# Nanobody variants against ribonuclease P protein component 4

Target, ribonuclease P protein component 4: MRRNRGKKPEHQIRIAKERILILFDEAAKMVKEDSALANRYVALARKIGMRYNVRLPTNLKRKVCKYCKAFLQPGVTSSVRLKNGCVRVKCFNCNKMIFYPLRQRDK

Starting nanobody, numbered sequentially along the chain: QVQLVESGGGLVQAGGSLRLSCAASGSIYNVIDMGWYRQAPGKQRELVATIIGGDLPLYADSVKGRFTISRDNAKNTVYLQMNSLKPEDTAVYYCRHRVERGYGDYDYWGQGTQVTVSS

Predicted starting complex, target first:
Amino acid sequence: MRRNRGKKPEHQIRIAKERILILFDEAAKMVKEDSALANRYVALARKIGMRYNVRLPTNLKRKVCKYCKAFLQPGVTSSVRLKNGCVRVKCFNCNKMIFYPLRQRDK
Amino acid sequence: QVQLVESGGGLVQAGGSLRLSCAASGSIYNVIDMGWYRQAPGKQRELVATIIGGDLPLYADSVKGRFTISRDNAKNTVYLQMNSLKPEDTAVYYCRHRVERGYGDYDYWGQGTQVTVSS
Repeated sequence: MRRNRGKKPEHQIRIAKERILILFDEAAKMVKEDSALANRYVALARKIGMRYNVRLPTNLKRKVCKYCKAFLQPGVTSSVRLKNGCVRVKCFNCNKMIFYPLRQRDK
Repeated sequence: QVQLVESGGGLVQAGGSLRLSCAASGSIYNVIDMGWYRQAPGKQRELVATIIGGDLPLYADSVKGRFTISRDNAKNTVYLQMNSLKPEDTAVYYCRHRVERGYGDYDYWGQGTQVTVSS
């Protein structure tokens, strides 16, 4: 059955996207004072994305450690370096390394 | 489609400065990264500086402390301020934007601008 994709789903999606951005901004403001609270903010943002089927854009996904889900703030909860055409991120919460290539890859 | 236009290249003496600009035209979507690469004759293209996610600048070791990448969102323009230039910095400099649109990643390059540093 083809449903009308009217305002209700799009309105809810738009609000969900706005709430996600606000939560990431609030996490960035809080992380030096209370990193546990910052982690809770991004956990909530991820739950909102799942609830409303909203994918986090890549720049926000990379602000959350894929292993321990901590909020990653360079110089506070992570370090970020450029080496051999890759971005190397070390999470200070779980001490794992995350690598992001700068070259286009098949996936 | 996004088109990238570099400007600001030229000839400069060692120790001098240049500012490169990369103006983006067309529709801009979620930015994965934006930055500058360079290619000297006979060498492979190498990353010079990049802004990850639109807000985190990273630099190659050879240019740290001398080059600064920045952007102006209102003008859709990325800048590379190059100070304390050395003959080794001589190359064609290319602007690159990677953007996310829907479920696809798109990779855009400028045509390049020549930077020549004389000793």

All structures and binding outcomes described here were computed, not measured.

## Variant 1: Y103R

Y103R, in CDR3, left predicted binding essentially unchanged. The tyrosine had packed against target R55, whereas the arginine put a positive charge beside it. Binder I52 also gained a contact with target Y100, which may have offset the repulsion. The starting design remained the current lead.

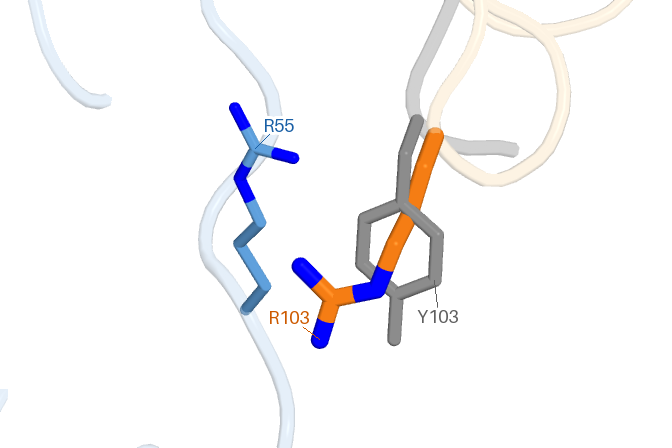
Y103R beside target R55, with the old side chain in gray, the new one in orange and target residues in blue. Dashes in these pictures mark polar contacts in a single prediction; the text counts only contacts that most of the models share.

## Variant 2: G53E

With G53E, in CDR2, predicted binding was greatly reduced. The glycine had only grazed target N59, and the variant could not be placed reliably on the target. Glutamate might seem to suit the nearby target R62 and K63, but the position may lack room for a side chain or need glycine's backbone freedom.

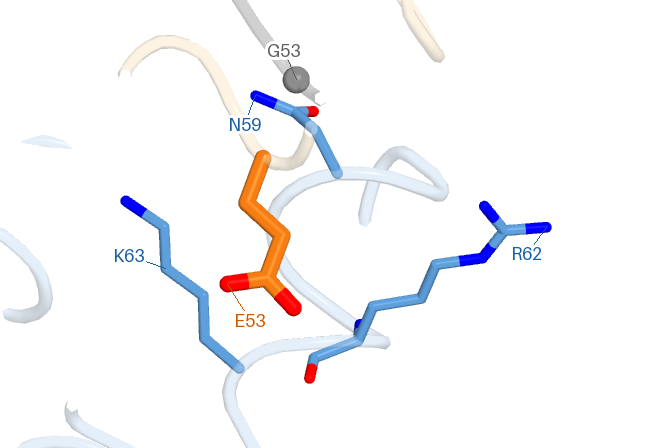
G53E with target N59, R62 and K63.

## Variant 3: E100G

The CDR3 change E100G was expected to reduce affinity sharply. The glutamate had packed against T58, in a target helix, and hydrogen-bonded to both its side chain and its backbone. No dependable binding arrangement emerged with glycine, which probably removed an anchor and loosened the loop.

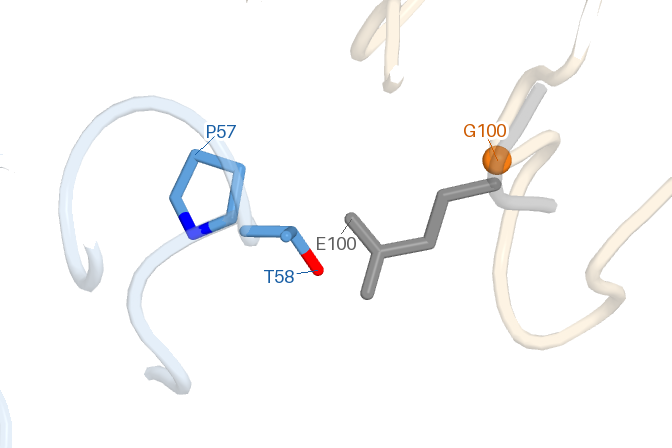
E100G overlaid on the starting pose, with target P57 and T58.

## Variant 4: I52F

Predicted binding was improved by I52F, in CDR2. In the starting design, isoleucine packed against V87 on a target strand. Phenylalanine kept that contact and also reached target R62 and Y100, while binder L47 and T50 gained packing against target L102. The broad, nonpolar ring probably filled the space between helix and strands more completely. This variant became the current lead.

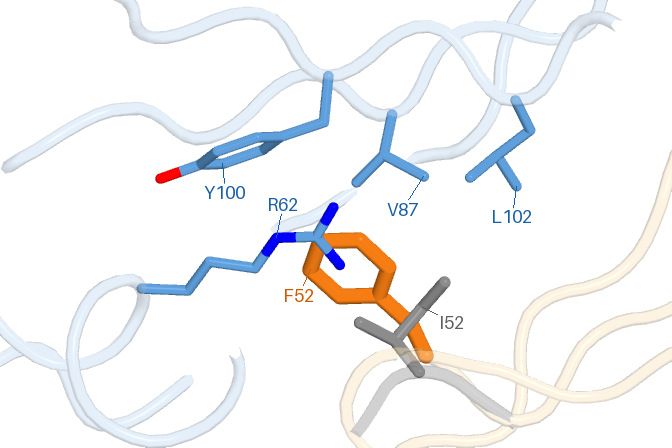
I52F among target R62, V87, Y100 and L102.

## Variant 5: I32S, D55Q and E100Q

Together, I32S in CDR1, D55Q in CDR2 and E100Q in CDR3 greatly reduced predicted binding. The nanobody shifted, and S32 lay against target N59 where isoleucine had met T58. Q55 traded the salt bridge to target K63 for a hydrogen bond to Q73. Q100 packed against target P57 and N59 but lacked glutamate's hydrogen bonds to T58.

Binder F52 left target Y100 for V80, binder T50 lost target L102, and binder Y103 picked up target K17 and V54. The new contacts apparently did not compensate, although no single change could be blamed.

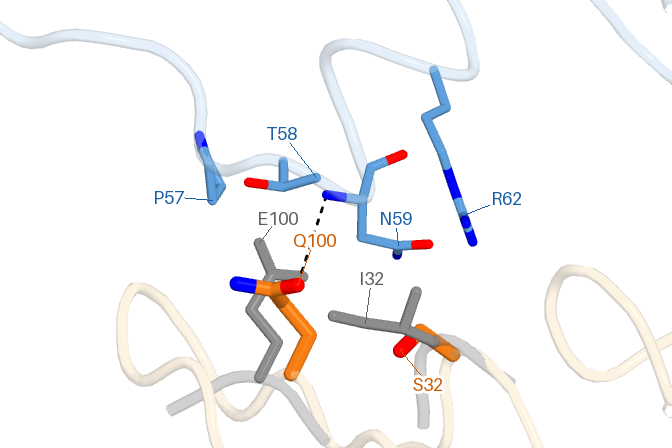
E100Q and I32S with target P57, T58, N59 and R62, the earlier binder overlaid on the variant's pose.

## Variant 6: T50H, F52L and G53S

The CDR2 combination T50H, F52L and G53S was expected to reduce affinity severely. In the current lead, T50 rested on target L102, F52 met R62, V87 and Y100, and G53 brushed N59. The variant had no credible pose. Losing the ring while adding bulk on either side may have spoiled the loop's fit.

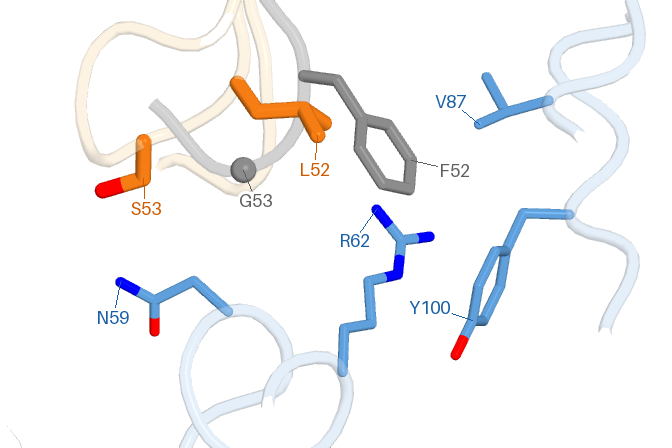
F52L and G53S overlaid on the current lead's pose, with target N59, R62, V87 and Y100.

## Variant 7: T50N, F52V and L58Y

Predicted binding was again much reduced with T50N, F52V and L58Y, all in CDR2. The original residues had covered a largely nonpolar surface, including target L102 under T50 and target V80, L82 and V87 under L58. The variant's placement was uncertain. Valine probably could not span the ring's site, and tyrosine may have crowded the strands, but these effects were not separated.

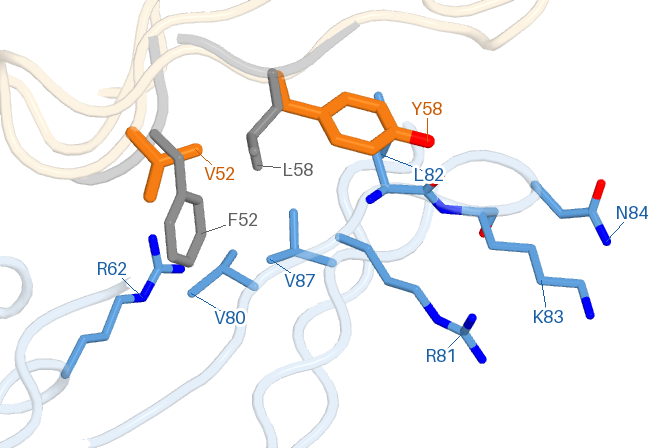
F52V and L58Y overlaid on the current lead's pose, with target R62, V80 through N84, and V87.

## Variant 8: F52H, D55T and L56Q

Combining F52H, D55T and L56Q in CDR2 brought a large reduction in predicted binding. The changes replaced the phenyl ring, the charge paired with target K63, and a leucine that packed against target P74 and V80. No reliable complex was obtained, plausibly because nonpolar packing and charge pairing were disturbed at once.

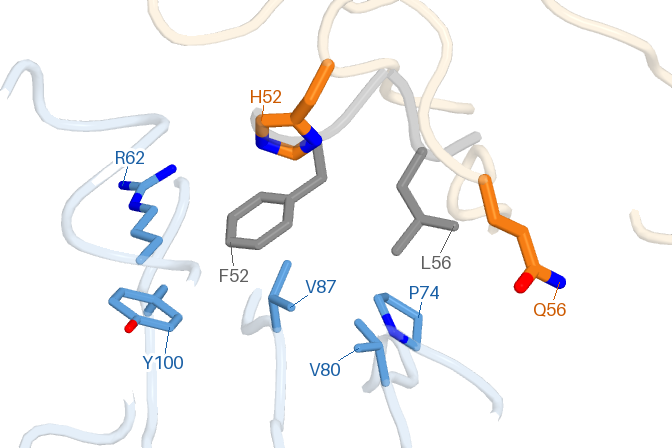
F52H and L56Q overlaid on the current lead's pose, with target R62, P74, V80, V87 and Y100.

## Variant 9: L58E

On its own, L58E was expected to reduce affinity greatly. This CDR2 leucine had lain across target V80, L82 and V87, and the glutamate variant found no well-defined position. Those hydrocarbon side chains offer a carboxylate nothing in exchange for the water it would shed, which likely explains the result.

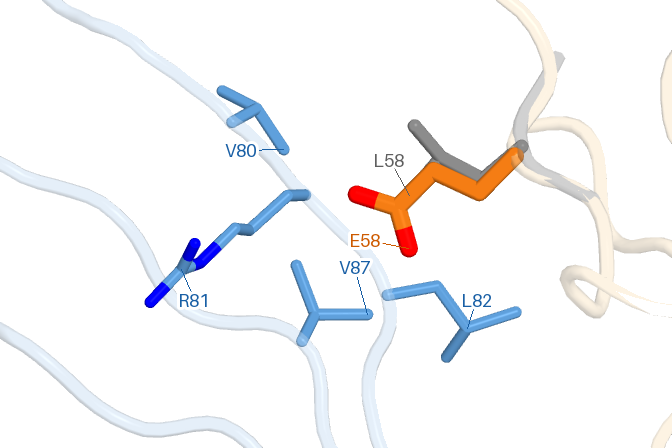
L58E overlaid on the current lead's pose, with target V80, R81, L82 and V87.

## Variant 10: F52H

F52H alone sharply reduced predicted binding. Where phenylalanine had met target R62, V87 and Y100, histidine made no consistent contact. The nanobody moved, binder L47 and T50 came off target L102, and framework Y37 lost its hydrogen bond to the L102 backbone. An aromatic ring was apparently not enough if it was smaller and more polar.

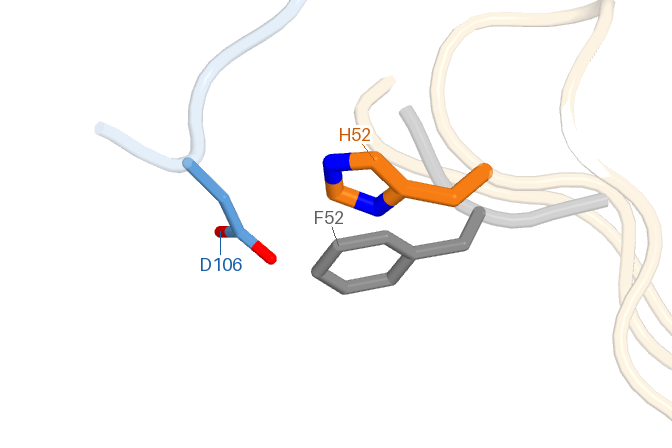
F52H with target D106, the earlier binder overlaid on the variant's pose.

## Variant 11: F52Q, G53K and D107S

With F52Q and G53K in CDR2 and D107S in CDR3, predicted binding was heavily reduced. The serine removed a negative charge that had sat close to target D106, but any benefit was hidden, and the complex could not be modelled with confidence. The polar replacement for F52 and the long lysine near target N59 were both plausible causes.

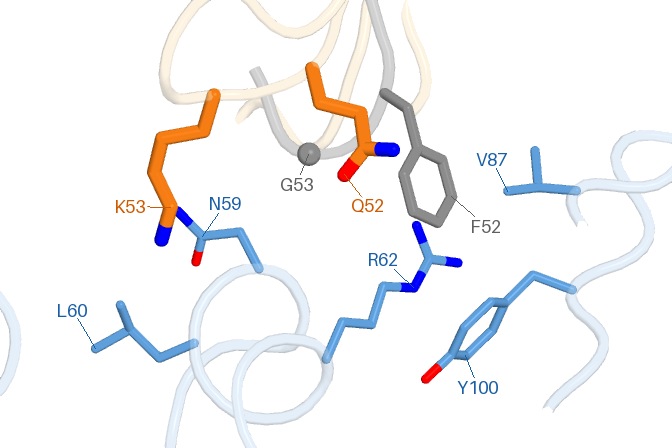
F52Q and G53K overlaid on the current lead's pose, with target N59, L60, R62, V87 and Y100.

## Variant 12: D55N

The CDR2 change D55N reduced predicted binding, though more moderately. Aspartate had formed a salt bridge with K63 on the target helix, while asparagine kept no lasting contact. Since the side chains are almost the same size, the negative charge was probably what mattered.

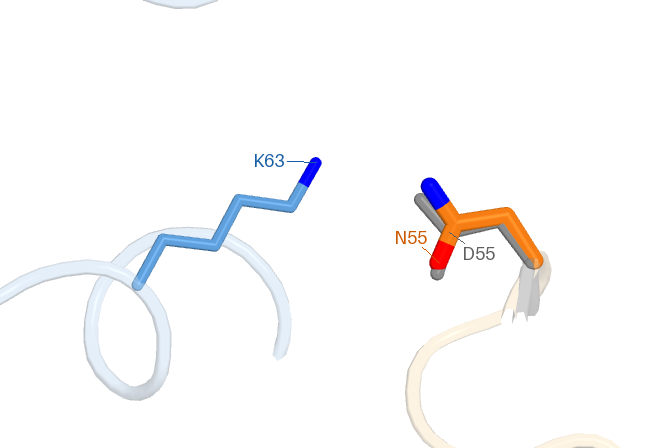
D55N beside target K63.

## Variant 13: G53D, L56M and R96Y

G53D and L56M in CDR2, with R96Y in CDR3, were expected to reduce affinity by a wide margin. Yet D53 packed against target N59 and R62 and formed a salt bridge with the latter, and M56 kept leucine's contacts with target P74 and V80. Framework Y37 gained a hydrogen bond to the backbone of target R103 and packing against Q104.

On the other side, Y96 only skimmed target L102, whose backbone the arginine had hydrogen-bonded, and binder R98 came close to the like-charged target R103. Those effects, or strain at position 53, may have outweighed the gains, but the contacts did not settle it.

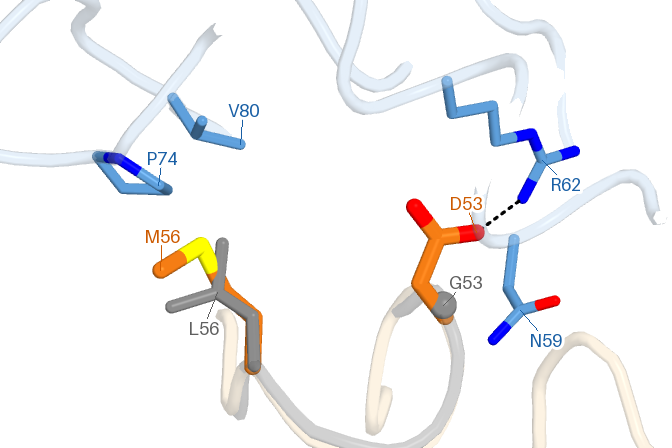
L56M and G53D with target N59, R62, P74 and V80.

## Variant 14: L56E, E100D and D105T

A steep reduction in predicted binding followed L56E in CDR2 with E100D and D105T in CDR3. Binder D105 had made no regular contact, but L56 had covered target P74 and V80, and E100 had engaged target P57 and T58. The variant gave no trustworthy pose. A charge on the nonpolar patch, or an acid too short to reach T58, could have been responsible.

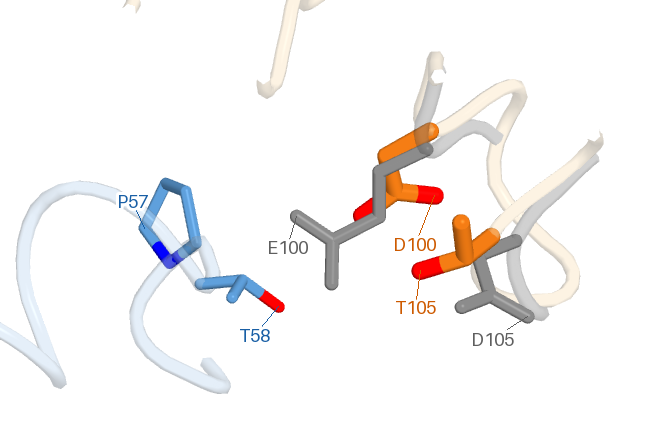
E100D and D105T overlaid on the current lead's pose, with target P57 and T58.

## Variant 15: G53R, Y59V and R96L

Predicted binding was greatly reduced by G53R and Y59V in CDR2 together with R96L in CDR3. Binder G53 and Y59 had only lightly touched target N59 and L82, respectively, while R96 had hydrogen-bonded to the backbone of target L102. How the variant would sit was unresolved. Leucine's side chain cannot make that bond, and arginine may have crowded position 53.

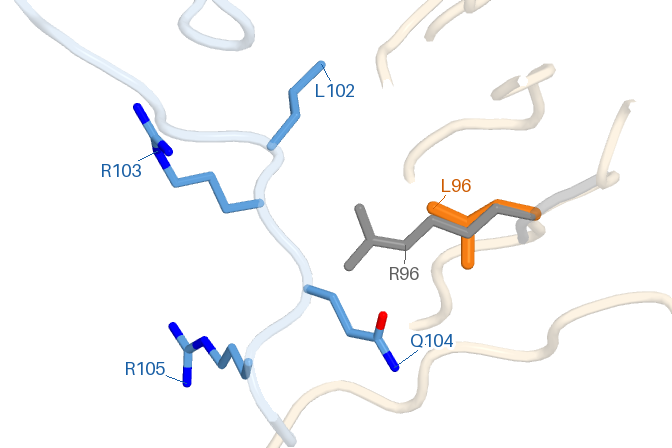
R96L overlaid on the current lead's pose, with target L102, R103, Q104 and R105.

## Variant 16: V31I, R98I and D105T

V31I in CDR1, with R98I and D105T in CDR3, was expected to enhance affinity. Binder R98 had sat near the like-charged target R62, whereas the neutral isoleucine just touched target L102. I31 gave up valine's faint contact with target N59, and position 105 still had no regular partner. Framework L47 gained packing against target G85.

Relief of the repulsion at position 98 was the most plausible explanation, although that change was never tested alone. This variant became the current lead, carrying I52F forward as well.

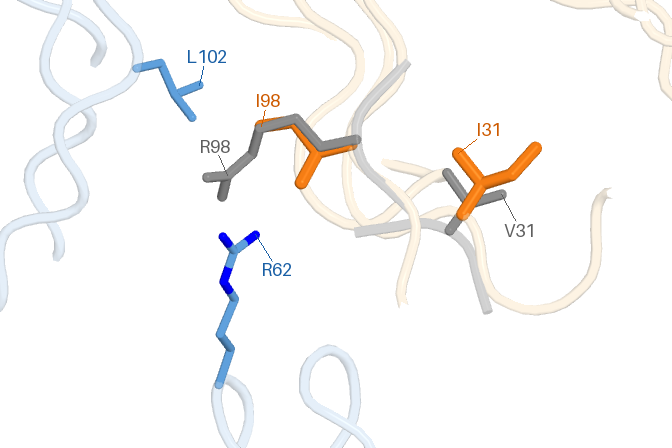
R98I and V31I with target R62 and L102.

## Variant 17: F52L

F52L markedly reduced predicted binding relative to the current lead. Leucine still packed against target V87 but no longer reached R62 or Y100, much like the original isoleucine. Hydrophobicity alone therefore seemed insufficient without the ring's breadth.

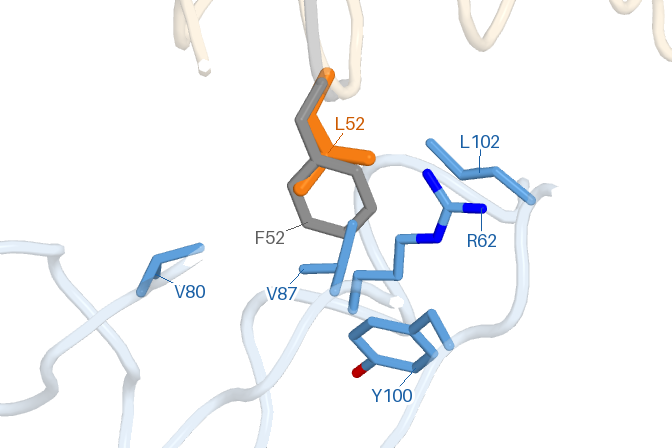
F52L among target R62, V80, V87, Y100 and L102.

## Variant 18: G53Y

The change G53Y was expected to reduce affinity greatly. Tyrosine packed against target R62, which glycine had only brushed, but the nanobody shifted and framework L47 lost its contact with target G85. The added side chain probably displaced the binder from its better fit.

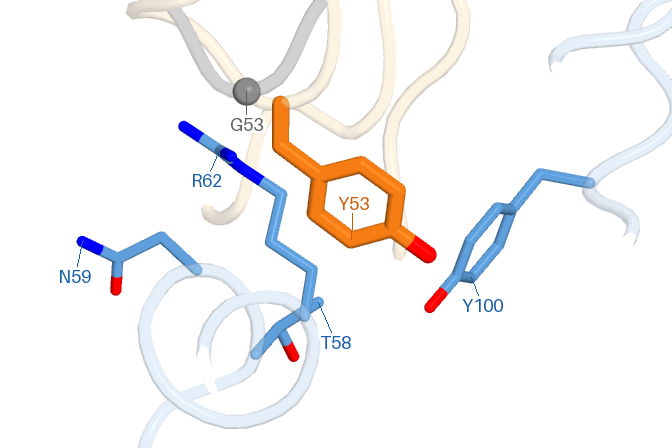
G53Y with target T58, N59, R62 and Y100.

## The final design

Variant 16 was the best overall, differing from the start by V31I, I52F, R98I and D105T. Its predicted binding was greatly improved over the starting design, and its interface was modelled with confidence.

Final nanobody: QVQLVESGGGLVQAGGSLRLSCAASGSIYNIIDMGWYRQAPGKQRELVATIFGGDLPLYADSVKGRFTISRDNAKNTVYLQMNSLKPEDTAVYYCRHIVERGYGTYDYWGQGTQVTVSS

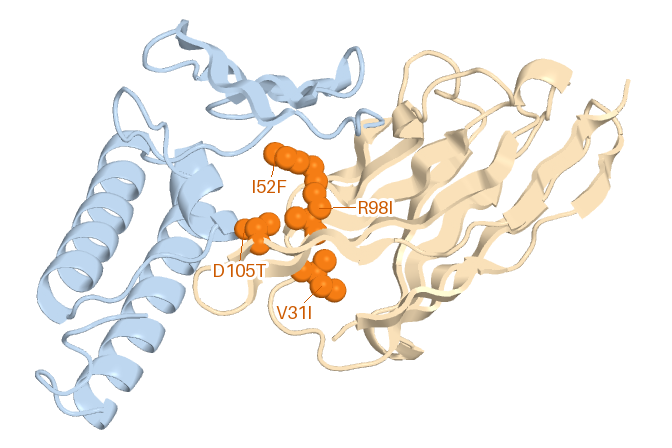
The whole final complex, with the target in pale blue, the nanobody in pale orange and side chains that differ from the start as orange spheres.

## What this target wants from a binder

The predictions favored a nonpolar core supplied by CDR2. Binder position 52 did best with phenylalanine, spanning target R62, V87 and Y100, while smaller aliphatic residues and histidine fared worse. Binder L58 covered target V80, L82 and V87 and did not tolerate glutamate. Binder L56 covered target P74 and V80, though its replacements were tested only in combinations.

Around that core, the models favored acidic side chains facing the target's basic residues. In the final design, binder E100 hydrogen-bonded to target T58 and paired with R55, and binder D33 paired with target R62. Aspartate was also preferred to asparagine at binder position 55, although its salt bridge to target K63 was not evident in the final model. A neutral residue at binder position 98 looked preferable to arginine, subject to its having been changed alongside others.

The target loop bearing L102 and Q104 provided further support. Binder Y37 and R96 hydrogen-bonded to the L102 backbone, L47 and T50 packed against that residue, and framework R45 and W109 engaged Q104. Elsewhere, binder I32 rested on target T58, and binder Y103 on target R55, where arginine was tolerated without benefit.

The predictions argued against putting polar or charged groups on the nonpolar core and against removing binder E100 or R96, the latter on evidence from combinations only. They also favored keeping glycine at binder position 53, since every variant with a side chain there fared much worse, even when it made new contacts.